The binder covered a stretch of the target's surface where several helices and their adjoining loops set acidic side chains beside aliphatic and aromatic ones. The target was a bacterial HTH cro/C1-type domain-containing protein, and the binder was a helical miniprotein of 78 residues.

Target sequence: MSNSSTTTDADRIDPIHPGEVLMEDFIEGFGITQNKLATAIGVPPRRINEIVHGKRGITADTAVRLAKYFGTSAELWMNLQSHYELRLERRALREQLESIVPLQSVA

Starting binder sequence: SEEREAERLLFIFENVHDFLKKQEGKPPTPEVEMIKSNFRPRVEKAKKLVEELKKAGKFPELVEELSKAIEELEKLLQ

Computed backbone of the complex, before any changes:
């Protein structure tokens, strides 16, 4: 039996920030630089740097710009951000969630 | 670590799969083809990671999930 988490809930594995995906799978994957991306989508280079280092989230504004440049949907970027935020919240709210009784369950 | 790399690949492959699934039945665009072209080699890299983790006996449930995600995504990368 593995000691590492393989089927995870929000508490067991550090959530993957969308900046990791942006850096690894898009910036590095397409062989460009953070500065080239920032220039191409018309944002300050510091915004890209902060996203990549997990200090800034991807907003809808940034998602639309990334989608145009890389040819993805904006929803791809918003899904990455939303997934990250939900994983963080499930971790933070673990005890509070245990006290919430689902509407259809009174067990 | 290999576990976090596998989880990152699983996450992005599932999201790219969902994106490409919504493109089925639509005329191809240069943007969609660019995404497919970019992700073909990443899928090949992920297959190598899966084989290495299977050989080492590491993270079997995660490896199974990633293997399934690779198979599903490959169907859309045709």

All structures and binding effects here were computed, and none was measured in an experiment. Each variant was compared with its parent, the best design up to that point.

## Arg4Ala

Replacing Arg4 with alanine in the binder's first helix was predicted to weaken binding. The arginine had formed a salt bridge with target Glu20 and a hydrogen bond to the backbone of target Asp14. Alanine could supply neither, and the variant could not be placed reliably on the target. Arg4 stayed.

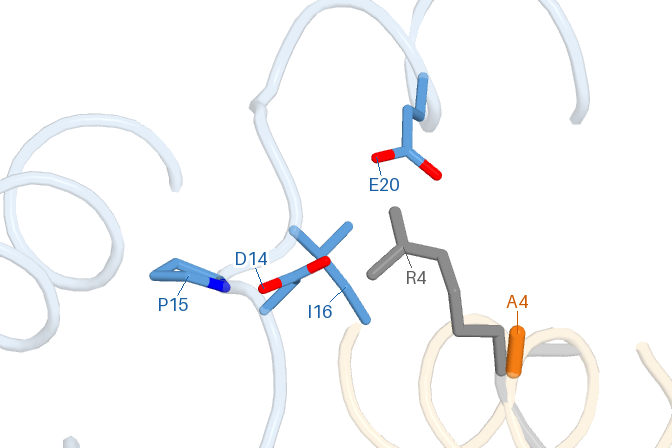
Arg4Ala laid onto the parent's pose, with the old side chain gray, the new one orange, and target Asp14, Pro15, Ile16 and Glu20 blue. The close-ups each come from a single predicted structure, whose polar contacts are dashed; some don't hold up in repeat predictions, and the text doesn't count them.

## Met34Asn

With Met34Asn, in the second helix, predicted affinity was much higher, and this variant became the parent. Methionine had rested against target Phe30, which asparagine only grazed, while binder Ile12 gained contact with target Phe26. A polar residue may have suited the site better, but the contacts did not explain so large a gain.

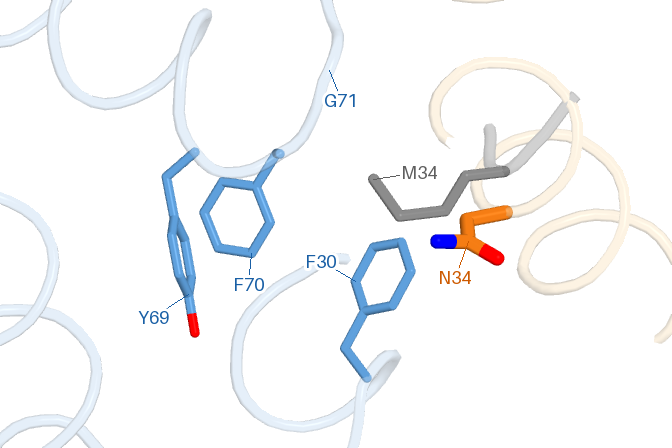
Met34Asn beside target Phe30, Tyr69, Phe70 and Gly71.

## Asn15Arg

Asn15Arg, in the first helix, had a strongly negative predicted effect and was dropped. Asparagine had touched target Leu76 and hydrogen-bonded to target Asn79. Arginine traded both for contact with target Leu80, suggesting that a long, positive side chain could not meet the polar partner here.

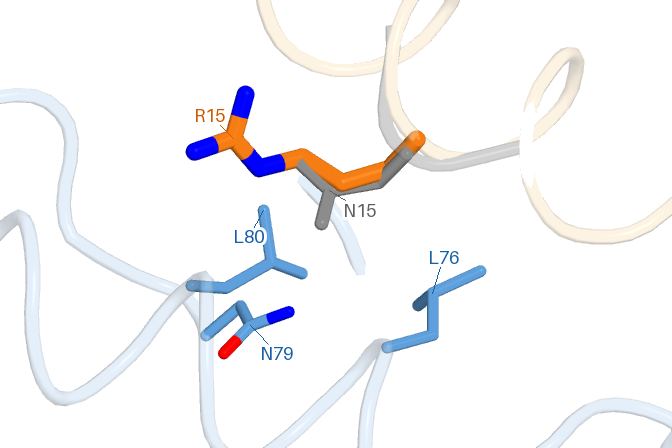
Asn15Arg with target Leu76, Asn79 and Leu80.

## Glu7Arg

Glu7Arg left predicted affinity about the same, so the parent stood. This first-helix position lost its salt bridge to target Arg87 and lay against target Ile13 instead. A new salt bridge between binder Glu3 and target Arg12 may have offset the loss.

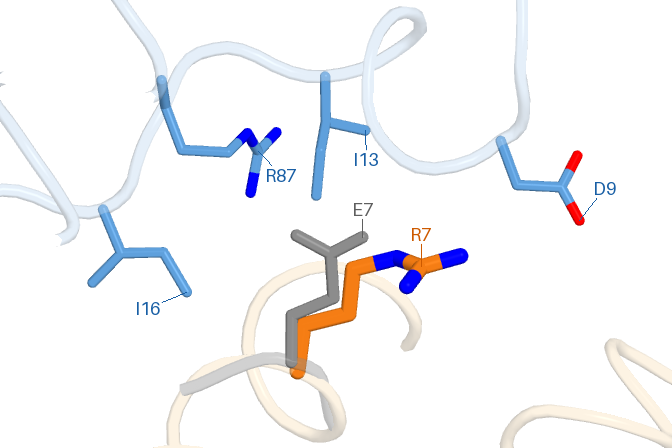
Glu7Arg among target Asp9, Ile13, Ile16 and Arg87.

## Asn15Glu

Asn15Glu was predicted to strengthen binding and was carried forward. Glutamate kept the hydrogen bond to target Asn79 and the contact with Leu76, while also settling against the target's Asn79 and Leu80. Its extra carbon probably let it cover more surface while still accepting a hydrogen bond, which arginine's side chain could not do.

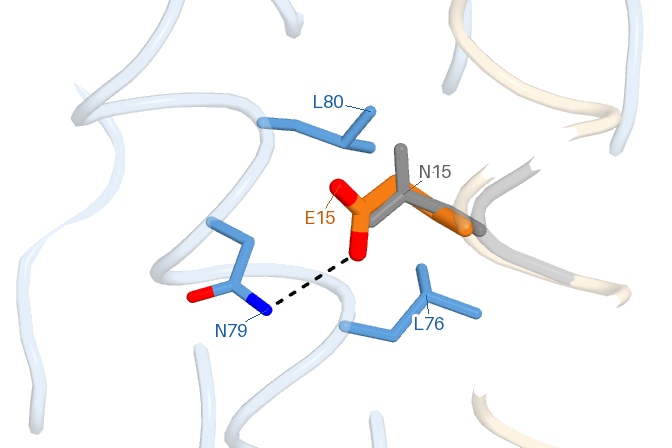
Asn15Glu with target Leu76, Asn79 and Leu80.

## Arg4Lys

Predicted affinity was far lower with Arg4Lys, and arginine was retained. Lysine preserved the salt bridge to target Glu20 and the contact with target Ile16, but lost hydrogen bonds to the target backbone at Asp14 and Pro15. Charge alone thus seemed insufficient: arginine's branched guanidinium group could serve several acceptors at once.

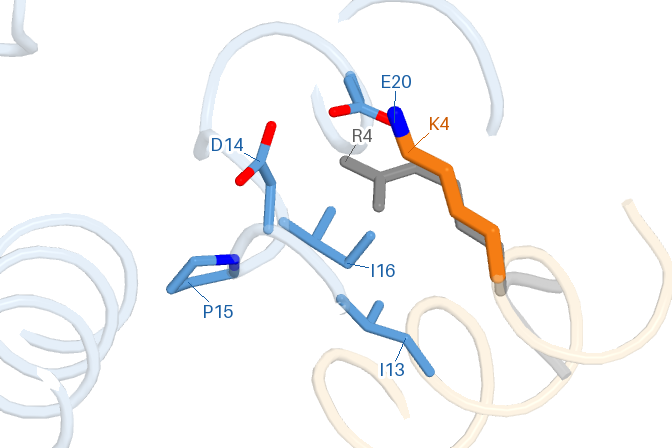
Arg4Lys near target Asp14, Pro15, Ile16 and Glu20.

## Ile12Ala

For Ile12Ala, in the first helix, the predicted effect was positive, making it the new parent. Isoleucine had touched target Val21, Phe26 and Leu80, whereas alanine reached only Val21. Elsewhere, however, binder Glu15 gained a hydrogen bond to target His83, and binder Glu7 and Phe39 met target Ile16 and Asp25, respectively. Removing bulk may have let the surrounding residues fit more closely.

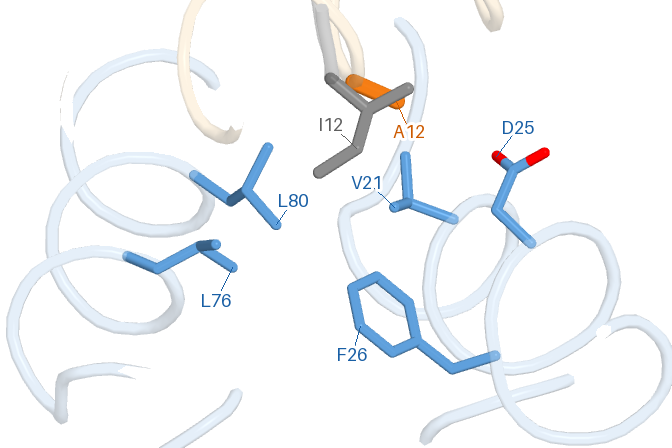
Ile12Ala facing target Val21, Asp25, Phe26, Leu76 and Leu80.

## Asn38Asp

The second-helix replacement Asn38Asp was predicted to weaken binding and was set aside. Both side chains lay against target Gly29 and Phe30, but only asparagine hydrogen-bonded to the backbone of target Asp25. Exchanging an amide donor for a negative charge near an acidic helix was the likely cost.

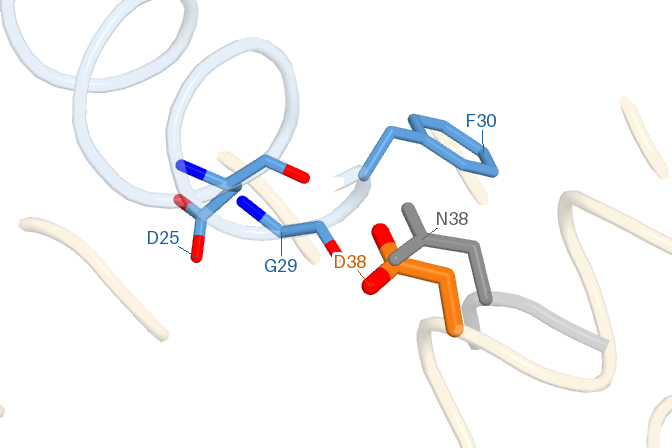
Asn38Asp beside target Asp25, Gly29 and Phe30.

## Asn34Arg

The predicted effect of Asn34Arg was neutral, and asparagine remained. Either residue contacted target Phe30, and binder Glu7 gained a salt bridge to target Arg87 without evident benefit. Since two polar residues of very different length did equally well, size alone was unlikely to have been methionine's drawback.

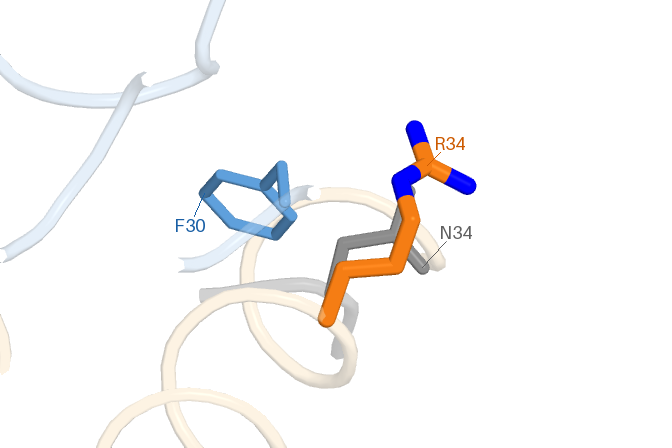
Asn34Arg next to target Phe30.

## Phe19Leu

Phe19Leu, further along the first helix, was predicted to weaken binding sharply and was not kept. Phenylalanine had covered the target loop at Thr72 and Ser73, while leucine met target Glu75 and Leu76 in a shifted pose. Binder Glu15 lost its hydrogen bond to target Asn79, and binder Asn34 and Ile35 left target Phe30. The broad ring apparently helped hold both helices in register.

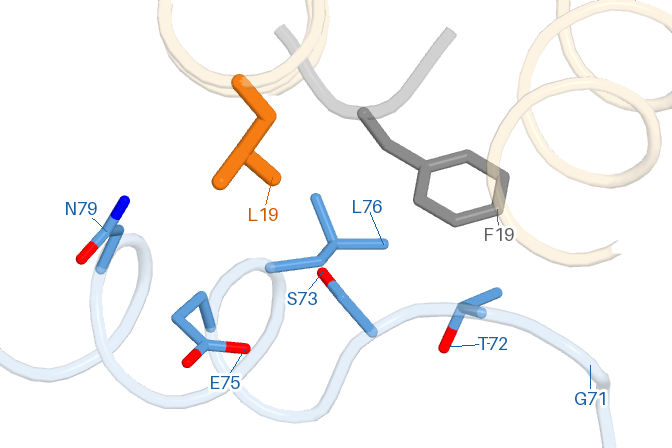
Phe19Leu with target Thr72, Ser73, Glu75 and Leu76.

## Arg8Glu

Arg8Glu gave much lower predicted affinity, leaving the parent in place. From the first helix, arginine had stretched across target Ile16, Glu20 and Glu24 and formed a salt bridge with target Asp25. No dependable pose emerged for the variant, plausibly because that acidic cluster repelled glutamate.

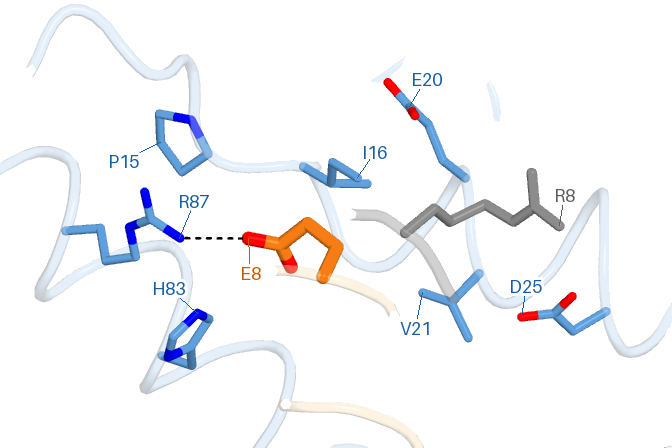
Arg8Glu with target Ile16, Glu20, Val21 and Asp25.

## Glu7Ala and Glu31Asn

Together, Glu7Ala in the first helix and Glu31Asn in the second were predicted to strengthen binding, and both entered the parent. Alanine kept the contact with target Ile16 and added Ile13, while Asn31 touched target Gly71 as glutamate had. In a binder loop, the Lys58 backbone gained a hydrogen bond to target Arg12, and Phe59 met target Asp9 and Arg12. Shedding negative charge may have helped against this acidic target, but neither replacement could be credited separately.

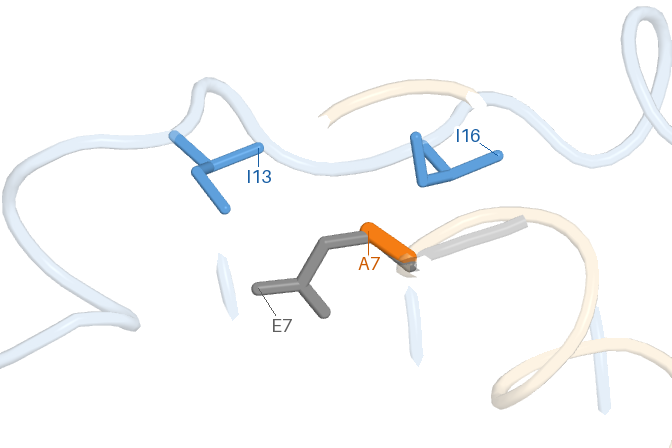
Glu7Ala beside target Ile13 and Ile16.

## Pro60Asn

Pro60Asn, in the third helix, made no appreciable difference to predicted binding and was not adopted. Proline had only brushed target Asp9. Asparagine, which has the backbone NH that proline lacks, made a main-chain hydrogen bond to that residue, but the bond seemed to add little.

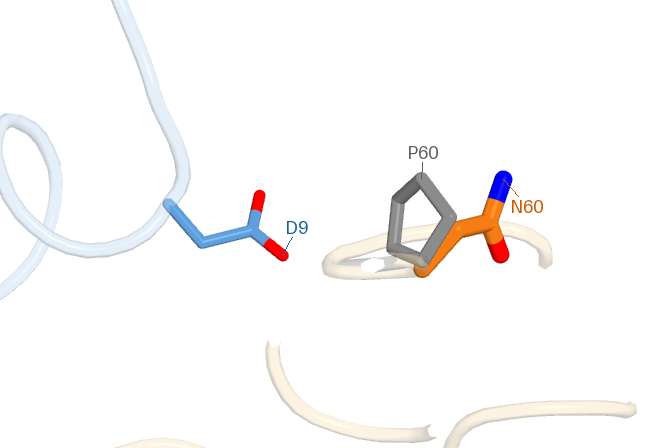
Pro60Asn next to target Asp9.

## Val16Gln

The predicted effect of Val16Gln was strongly negative, so valine stayed in the first helix. It had made only glancing contact with target Leu76. Glutamine hydrogen-bonded to target Ser73, but the binder moved, and its Arg4, Ala7 and Phe11 all lost contact with target Ile16. Accommodating the longer polar side chain apparently disturbed packing some way along the helix.

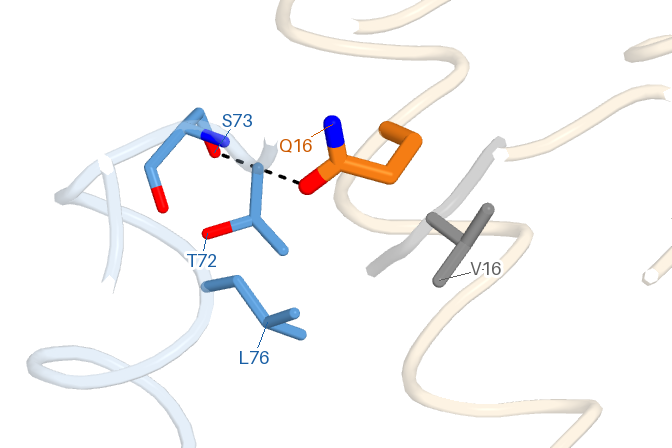
Val16Gln near target Thr72, Ser73 and Leu76.

## Glu61Ser

Predicted affinity was essentially unchanged by Glu61Ser, and the parent was kept. In the third helix, serine removed a like-charge pairing with target Asp9 and added contact with target Thr8, but gave up a hydrogen bond to the Asp9 backbone. Its own backbone still bonded to Asp9, and the gains and losses may have cancelled.

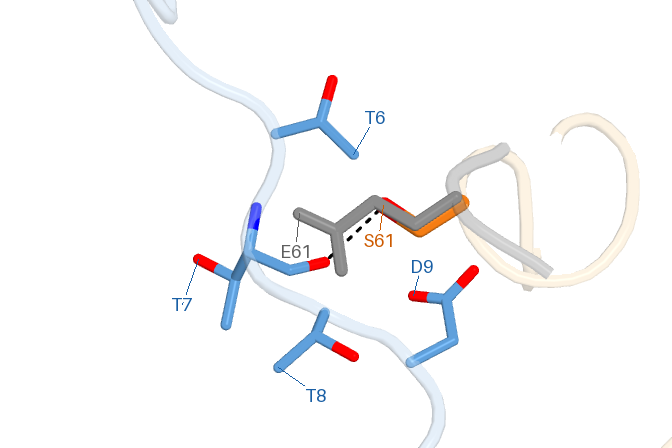
Glu61Ser alongside target Thr6, Thr7, Thr8 and Asp9.

## Ala12Val

Ala12Val lowered predicted affinity and was discarded. Valine touched target Asp25 as well as Val21, yet binder Ala7, Arg8 and Asn34 lost their respective contacts with target Ile13, Val21 and Phe30. As with isoleucine, a branched side chain here seemed to make its own contacts at its neighbours' expense.

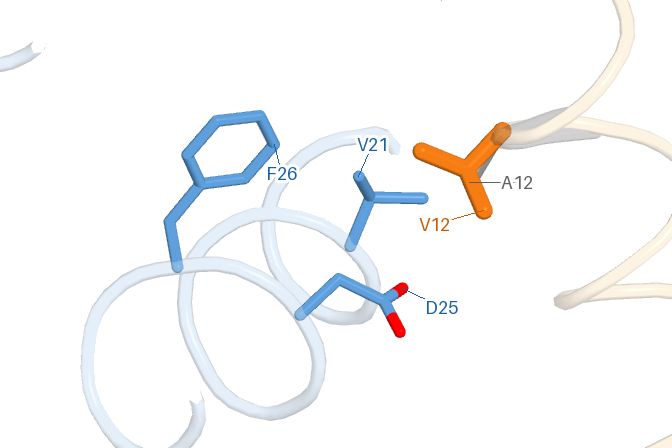
Ala12Val facing target Val21, Asp25 and Phe26.

## Arg8Lys

Arg8Lys was predicted to weaken binding, and Arg8 remained. Lysine formed its salt bridge with target Glu24 instead of Asp25 and no longer touched target Val21. Binder Arg4 and Ala7 also came away from target Ile16. Keeping the charge allowed a defined pose, unlike reversing it, but arginine's reach and shape appeared to matter too.

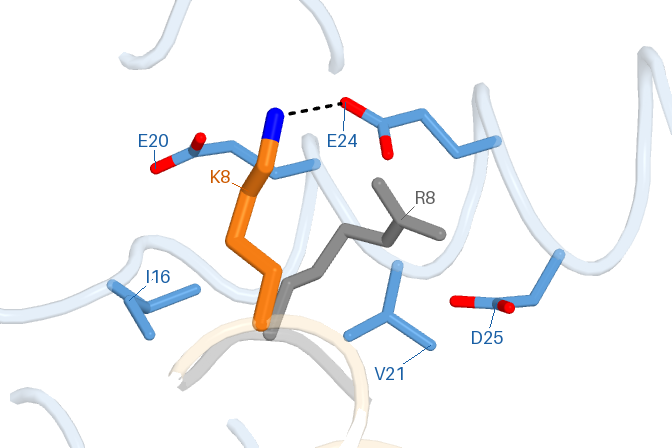
Arg8Lys among target Ile16, Glu20, Val21, Glu24 and Asp25.

## Phe11Tyr

With Phe11Tyr, in the first helix, predicted binding held about level, and phenylalanine was retained. Both rings lay against target Ile16 and His83. Tyrosine added a hydrogen bond to target Arg87 but lost contact with target Leu80, and the bond from binder Glu15 to target His83 disappeared. It looked like an even exchange.

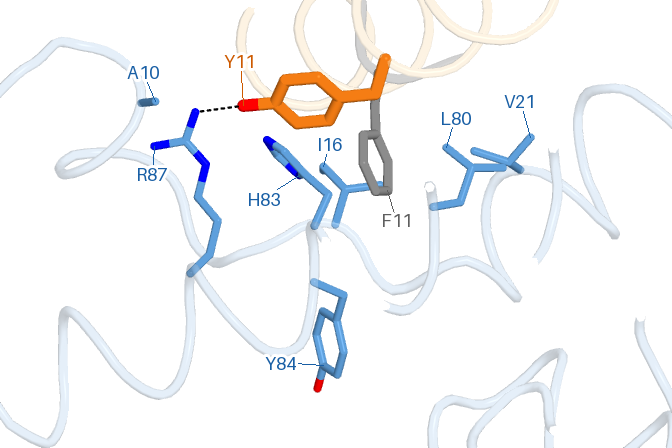
Phe11Tyr with target Ile16, Leu80, His83 and Arg87.

## Glu3Tyr

Glu3Tyr, near the start of the first helix, had no clear predicted effect and was not carried forward. Tyrosine kept the contact with target Ile13 and hydrogen-bonded to the target backbone at Arg12 and Asp14. Meanwhile, binder Arg4 lost its bonds to the backbone of target Asp14 and Pro15, so one set of bonds may simply have displaced another.

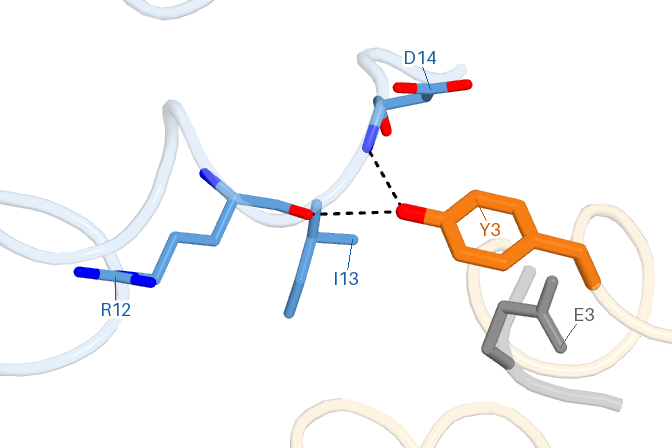
Glu3Tyr beside target Arg12, Ile13 and Asp14.

## What the predictions favored

The best design overall was the variant that introduced Glu7Ala and Glu31Asn on top of Met34Asn, Asn15Glu and Ile12Ala. Its predicted affinity was far higher than that of the starting binder, and its interface was modelled with confidence.

Final binder sequence: SEEREAARLLFAFEEVHDFLKKQEGKPPTPNVENIKSNFRPRVEKAKKLVEELKKAGKFPELVEELSKAIEELEKLLQ

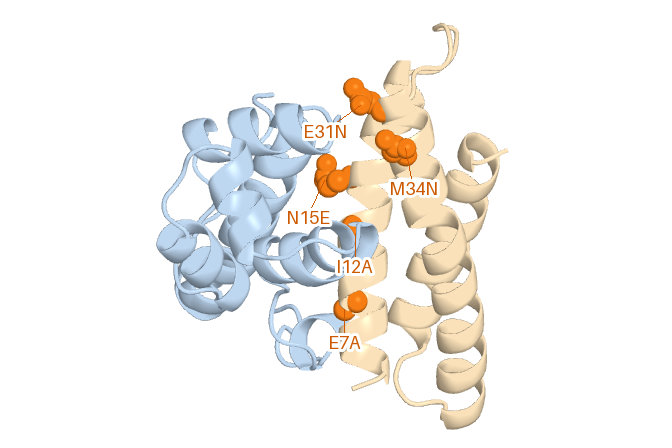
The whole final complex, with the target pale blue, the binder pale orange, and side chains that differ from the start shown as orange spheres.

The predictions favored an interface carried mainly by the binder's first helix. Arginine was preferred at positions 4 and 8, where it engaged the target's loop backbone and its acidic Glu20 and Asp25. Further along, the preferred binder residues were an aromatic ring at 11, a small alanine at 12, glutamate at 15 to meet target Asn79 and His83, and phenylalanine at 19 over target Thr72 and Ser73. On the second helix, they favored a polar residue at 34 and an amide donor at 38, both near target Phe30. Binder Ala7 and Asn31 were supported only as a pair, while the replacements tried at 3, 60 and 61 mattered little.

The predictions argued against lysine or loss of positive charge at binder positions 4 and 8, branched bulk at 12, arginine at 15, glutamine at 16, leucine at 19, methionine at 34 and aspartate at 38. An added hydrogen bond or contact was not enough by itself to raise predicted affinity, especially when it unsettled the rest of the interface.